User: What is the target, and where does the binder sit?

Model: It is a bacterial adenosylcobinamide kinase. The binder, a nanobody, is modelled against a patch of helices and adjoining loops. All structures and outcomes here are computed, not measured.

User: Here is the target sequence: MSRIVLVTGGARSGKSRLAEGMALAYGDPLGYVATGRAGDGEMAERIARHRQRRGSMWQTMEEPLLLKEVIVGHDGYFKAILVDCVTLWLSNLLFAHNDRGRVLDEVRELADVLPNLATPLVLVTNEVGAGIVPENALARTFRDLAGEANQILASAADEVHVAMCGLPLKLKG

And the starting nanobody: DVQLQESGGGLVQAGGSLRLSCAASGSISSLRSVGWWRQAPGKEREFVARIYSTGAKYLADSVKGRFTISIDSAENTLALQMNRLKPEDTAVYYCFALDSDNYWGQGTQVTVSS

Folding the sequences together gives this model.
Amino acid sequence: MSRIVLVTGGARSGKSRLAEGMALAYGDPLGYVATGRAGDGEMAERIARHRQRRGSMWQTMEEPLLLKEVIVGHDGYFKAILVDCVTLWLSNLLFAHNDRGRVLDEVRELADVLPNLATPLVLVTNEVGAGIVPENALARTFRDLAGEANQILASAADEVHVAMCGLPLKLKG
Amino acid sequence: DVQLQESGGGLVQAGGSLRLSCAASGSISSLRSVGWWRQAPGKEREFVARIYSTGAKYLADSVKGRFTISIDSAENTLALQMNRLKPEDTAVYYCFALDSDNYWGQGTQVTVSS
């Protein structure tokens, strides 16, 4: 059974449903790490849905920045942890540090702890680089950064899946 | 089955120090990881520190620079050295071990007075 799974896809690709299903297979209790900030209405709705689903089965942890620390701190506490999502985490880090090098260092530090974990981990990310190249420099920086981060995490993961049109395709594992 | 027993809790003034110990029924070195969590009144348990069998150590941001986690192999104990204590460190501190399953101690009270 794979311990580290990365799930990617585009907007409304079905990636969140796919990732949630993978986490549910490990049983109860489950950890849900929400990386979105409070002002994100879409993230607030996703958090609310997870708090409603199965009542006490999911425990929600809102953590926009200290992802590695939340995961390591809860290692062995849950049957699995679902992170929703890597893309927002990277955005939060870029905003906080304004330094792509520091952001990638955080990603590498996360990747480095993955072999120590006993808890199955499902990471949700996005394919942000497959679309139109943005006109503003910050958006271009983020697009490239997200692509690089996804490669680092995919290299460390046991399995990688992409969701396209609501259908899963396994890329690794 | 792993049994864990904490000791060393107590009352201390802000700025002071305490050292917590956790004794385990089996070899600590055979466990995947060992560590400390704490729970303040009316709050959820929160992670404090852990050591993996690889030697890797992790501390919560709120205690970095003030707390040190260590294993004494000769005494087969896990220790938490707590320096520059603050009133917000007041909590019940639990020893935690991870192997094929997770195990908790009974907890020891730490109270930091202003």

Numbering runs sequentially along each chain, not by an antibody scheme. What happens with the binder's tyrosine 58 to serine?

Model: Tyr58, in CDR2, rests against the target's Val72 and Val113. The variant is a far poorer predicted binder than the start, which remains the reference, our best design so far. No reliable binding arrangement emerges, probably because serine is too small to cover those valines.

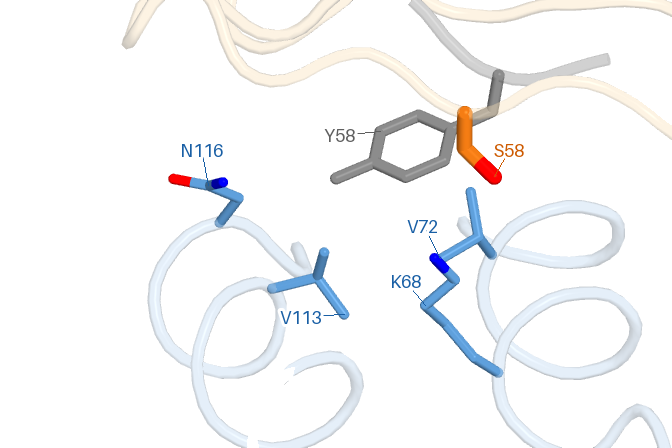
Tyrosine 58 to serine, with the old side chain gray, the new one orange, and target residues including Val72 and Val113 blue. Only one of the repeated predictions is pictured each time, with dashes for its possible hydrogen bonds; the text counts only contacts that most of the models share.

User: And tyrosine 58 to methionine?

Model: This replaces the same ring on the target's two valines. Predicted binding is greatly reduced, and the placement becomes uncertain. Methionine is hydrophobic but flexible, so a broad, rigid surface may matter more than greasiness alone.

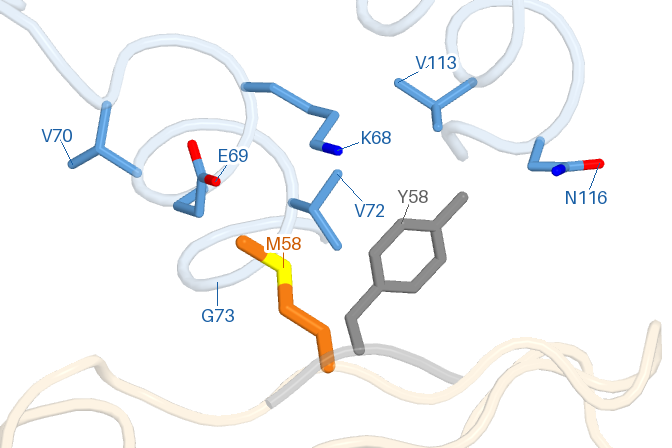
Tyrosine 58 to methionine, with target residues including Lys68, Val72 and Val113.

User: What about tyrosine 52 to lysine?

Model: Tyr52, also in CDR2, touches the target's Val72, Asp75 and Asn116 and hydrogen-bonds to Asp75. The variant is far inferior by the score, with no dependable complex. Lysine could in principle pair with the aspartate, but that apparently cannot make up for the ring.

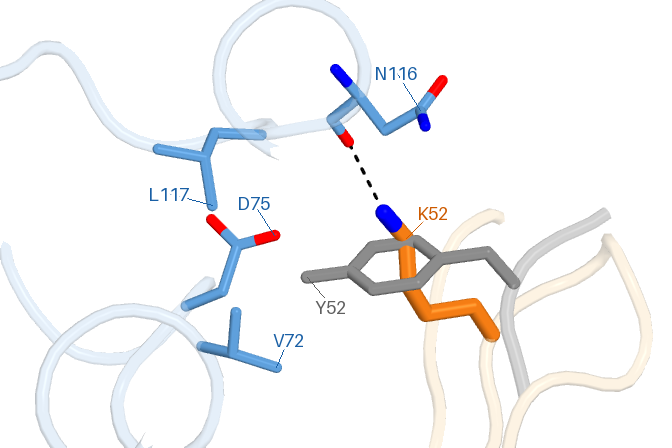
Tyrosine 52 to lysine, with target Val72, Asp75, Asn116 and Leu117.

User: Valine 34 to isoleucine?

Model: Val34, in CDR1, has no consistent contact with the target. Predicted binding is improved, and this variant becomes the reference. Ile34 stays off the target too, and the binder's Lys64 loses its salt bridge to target Glu69. The contacts do not explain the gain; the extra carbon may fill space within the nanobody.

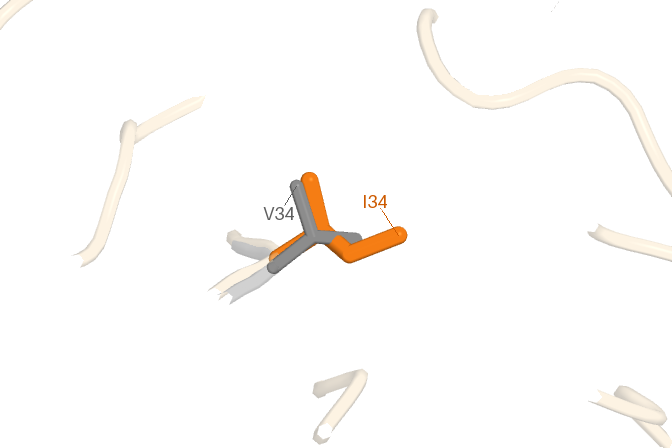
Valine 34 to isoleucine, with no target residue near enough to draw.

User: How does arginine 50 to phenylalanine fare?

Model: Arg50, in CDR2, lies against the target's Val72 and Asp75 and hydrogen-bonds to the backbone of both. This is a much poorer predicted binder, without a trustworthy placement. Phenylalanine's side chain cannot donate hydrogen bonds, so it probably leaves those backbone oxygens unpartnered.

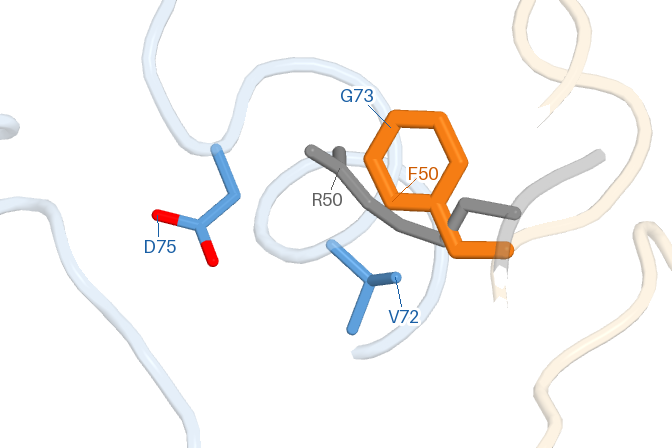
Arginine 50 to phenylalanine, with target Val72, Gly73 and Asp75.

User: Serine 53 to asparagine?

Model: Ser53, in CDR2, makes no lasting target contact. Predicted binding is essentially unchanged, so the reference keeps serine. Asparagine does not engage the target either. The binder's Arg50 gains a hydrogen bond to the backbone of target Gly73 while its Arg32 loses one to that of Leu117, perhaps an even trade.

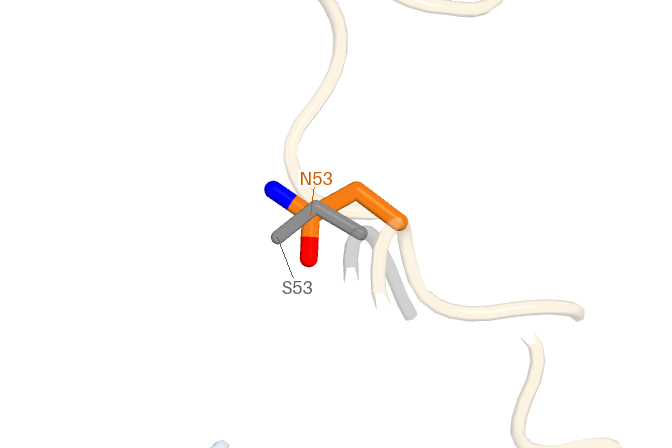
Serine 53 to asparagine, with no target residue within drawing range.

User: What does tyrosine 58 to tryptophan do?

Model: Tyr58 still covers the target's Val72 and Val113. The variant is inferior by the score and is not kept. Tryptophan retains both contacts and adds target Lys68, but the binder's Trp37, Arg50 and Tyr52 lose packing against Gly73, Val72 and Asp75, respectively. An aromatic ring seems to preserve the complex, while the larger one may push its neighbours out of place.

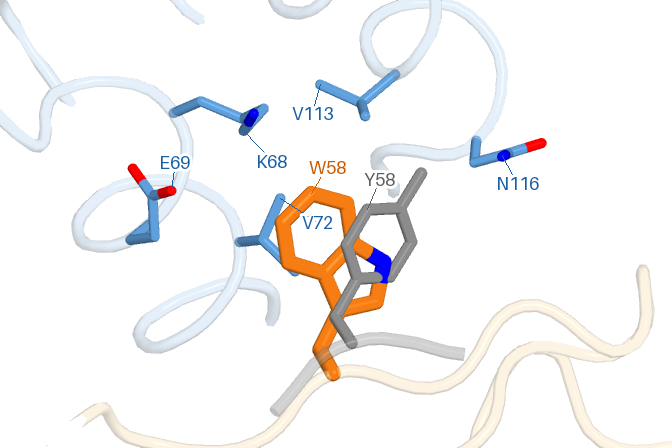
Tyrosine 58 to tryptophan, with target residues including Lys68, Val72 and Val113.

User: And leucine 98 to proline?

Model: Leu98, in CDR3, touches the target's Asp75, Gly76 and Ala118. Predicted binding falls sharply. Proline keeps the first two contacts but misses Ala118. The binder's Arg32 also loses its hydrogen bonds to the backbone of Asn116 and Leu117, and Arg50 its packing on Val72. Proline restricts the backbone and lacks an amide hydrogen, so it may distort the loop and shift the interface.

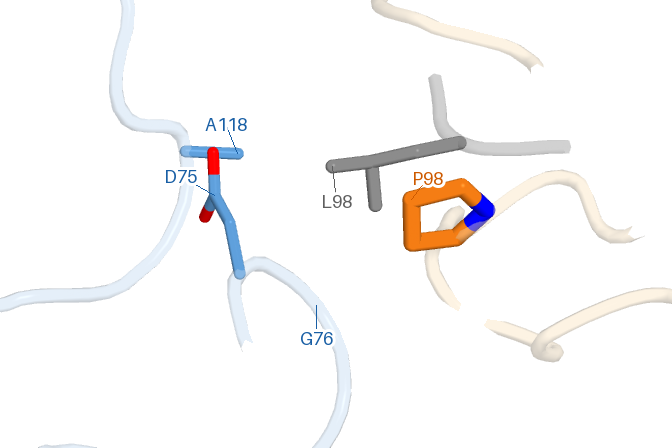
Leucine 98 to proline, with target Asp75, Gly76 and Ala118.

User: Tyrosine 58 to arginine?

Model: Again the old ring sits on the target's Val72 and Val113. The result is a far poorer predicted binder, with no convincing arrangement. A flexible, charged side chain is probably a bad cover for two valines.

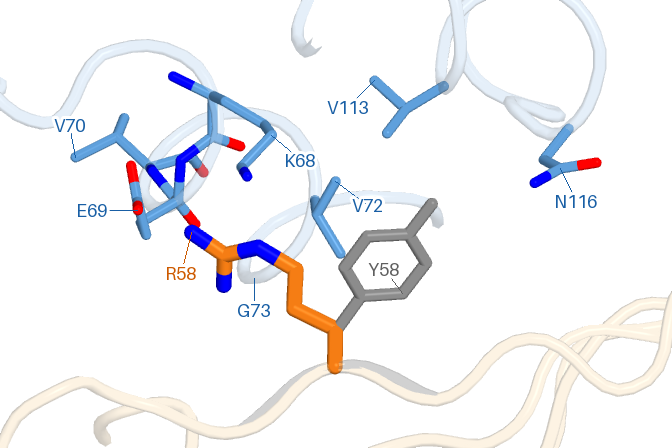
Tyrosine 58 to arginine, laid onto the earlier design's pose, with target residues including Lys68, Val72 and Val113.

User: What about arginine 32 to histidine?

Model: Arg32, in CDR1, hydrogen-bonds to the backbone of the target's Asn116 and Leu117 and touches Ala118. The variant is superior by the score and becomes the reference, carrying Ile34 with it. Histidine keeps the Asn116 bond and the Ala118 contact. The binder's Thr54 gains a hydrogen bond to Asn116, Phe47 meets Val72 and Tyr58 reaches Lys68, although Tyr52 loses packing on Asp75 and Leu98 on Ala118. The shorter side chain may let the surfaces settle together better. Being mostly neutral, it may also ease repulsion from target Arg3, which lies near Arg32 in the starting design.

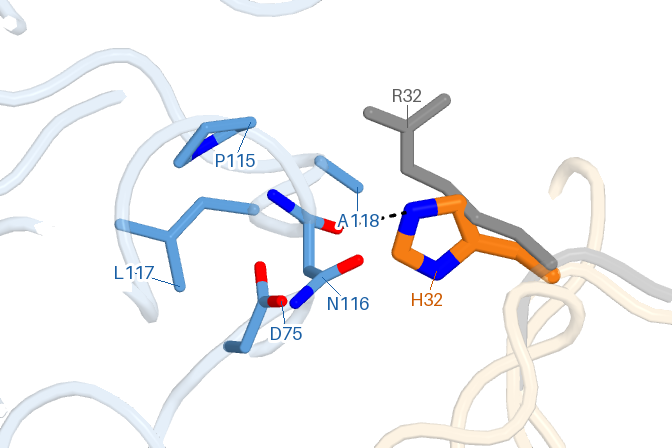
Arginine 32 to histidine, with target residues including Asn116, Leu117 and Ala118.

User: Tyrosine 52 to glutamate?

Model: In this reference, Tyr52 hydrogen-bonds to the target's Asp75 and leans on Asn116. Predicted binding is heavily reduced, and no reliable complex appears. Glutamate removes the ring and brings a negative charge near the aspartate. Since lysine also fares badly, charge is unlikely to be the whole explanation.

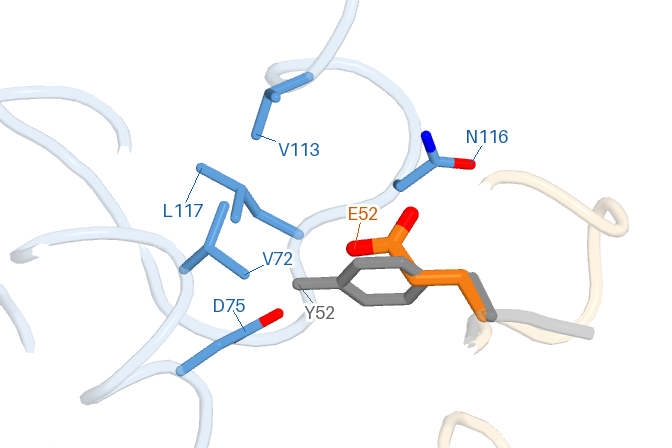
Tyrosine 52 to glutamate, laid onto the earlier design's pose, with target residues including Val72, Asp75 and Asn116.

User: Phenylalanine 96 to methionine?

Model: Phe96, in CDR3, only grazes the target's Asp75. This is a better predicted binder and the new reference, keeping Ile34 and His32. Methionine just brushes Asp75 and Tyr77, but the binder's framework Trp37 gains hydrogen bonds to Tyr77 and the backbone of Gly73. The slimmer, more flexible side chain may give Trp37 room to seat itself.

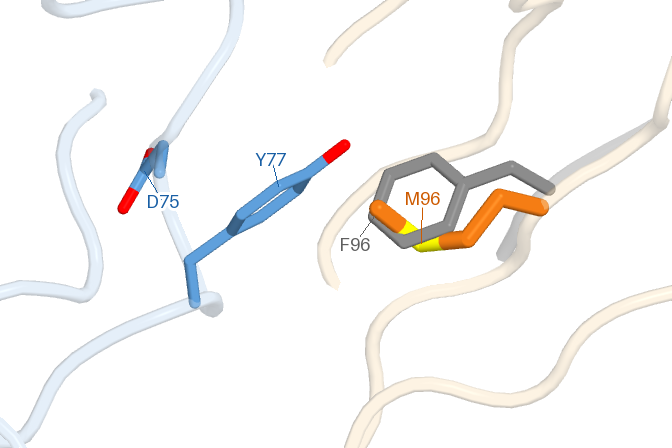
Phenylalanine 96 to methionine, with target Asp75 and Tyr77.

User: How about tyrosine 52 to leucine?

Model: Tyr52 now contacts the target's Val72, Asp75 and Asn116, with its hydrogen bond to Asp75. By the score, the variant is far inferior. Leucine holds only Val72. The binder's Trp37 trades Gly73 for His74, Phe47 also meets His74, Glu44 reaches Gln59, and His32 leaves Ala118. This suggests the nanobody slips without tyrosine's reach and hydroxyl.

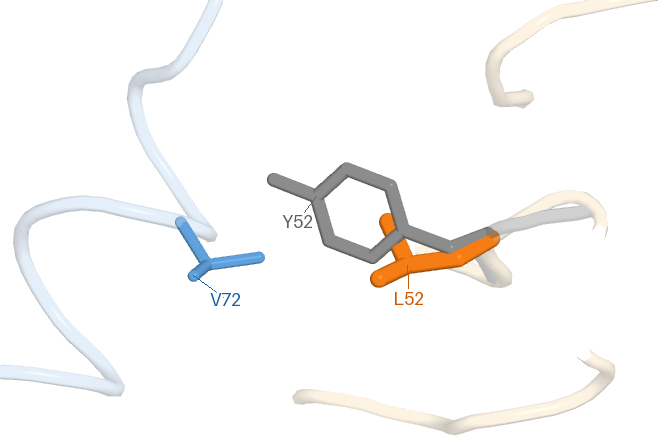
Tyrosine 52 to leucine, with the old binder laid onto the new pose and target Val72 drawn.

User: And tyrosine 52 to glutamine?

Model: The same ring contacts and the bond to target Asp75 are at stake. Predicted binding is much reduced. Glutamine makes only glancing contact with Val72 and Asn116. The binder's Trp37 again moves toward His74, losing its bonds to Gly73 and Tyr77, while Glu44 bonds to Gln59 and Arg50 to the Gly73 backbone. Polarity alone seems insufficient; the position probably needs tyrosine's ring and hydroxyl together.

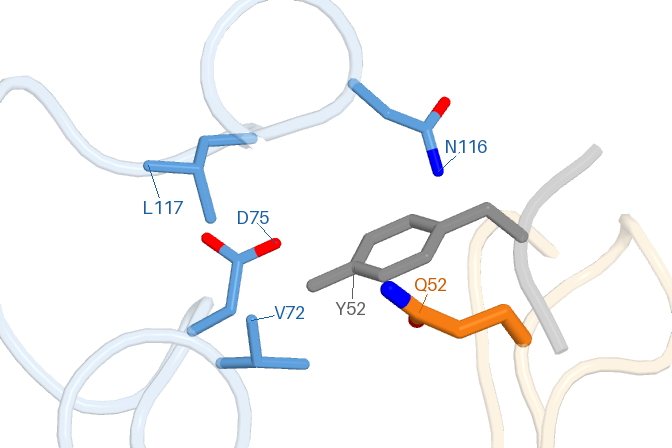
Tyrosine 52 to glutamine, with target Val72, Asp75, Asn116 and Leu117.

User: Leucine 98 to tyrosine?

Model: Here Leu98 touches only the target's Gly76. Predicted binding is about level, so leucine stays. Tyrosine keeps Gly76 and adds Ala118 without evident benefit. The position seems to accept bulk, which fits the idea that proline's problem is the backbone.

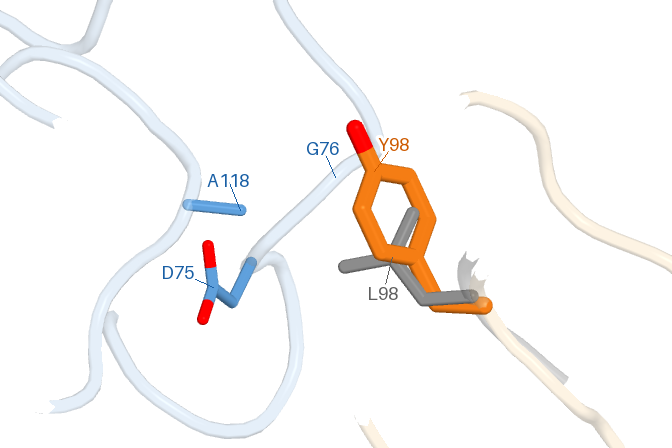
Leucine 98 to tyrosine, with target Asp75, Gly76 and Ala118.

User: Which design is best overall?

Model: The one combining valine 34 to isoleucine, arginine 32 to histidine and phenylalanine 96 to methionine. It is a far better predicted binder than the start, with a confidently modelled interface.

Its sequence is: DVQLQESGGGLVQAGGSLRLSCAASGSISSLHSIGWWRQAPGKEREFVARIYSTGAKYLADSVKGRFTISIDSAENTLALQMNRLKPEDTAVYYCMALDSDNYWGQGTQVTVSS

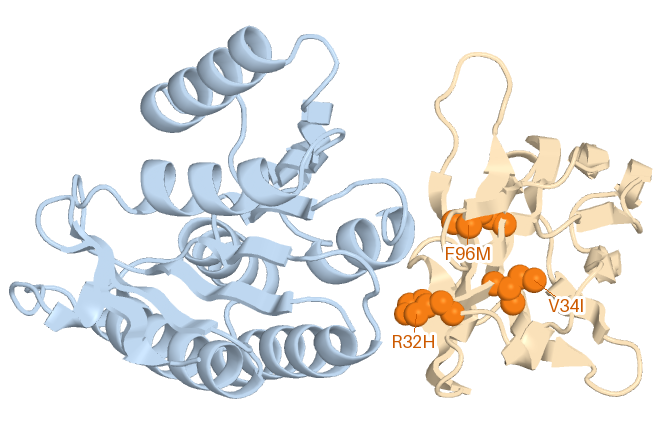
The final complex, with the target pale blue, the binder pale orange and the substituted side chains as orange spheres.

User: What does this target want from a binder?

Model: The predictions favor a CDR2 built around the target's Val72: Arg50 donating hydrogen bonds to the target backbone, Tyr52 supplying a ring and a hydroxyl for Asp75, and Tyr58 covering Val72 and Val113. The binder's framework Trp37, Phe47 and Trp104 add aromatic contacts across the target's Glu69 to Tyr77 stretch, though no variant tests them.

Around that core, the predictions favor a compact hydrogen-bonding histidine at binder position 32, isoleucine at 34 and a flexible methionine at 96. Position 53 tolerates serine or asparagine, and 98 leucine or tyrosine. They argue against proline at 98, phenylalanine at 50, and every replacement tried for either tyrosine, whether small, aliphatic, polar, charged or a larger ring.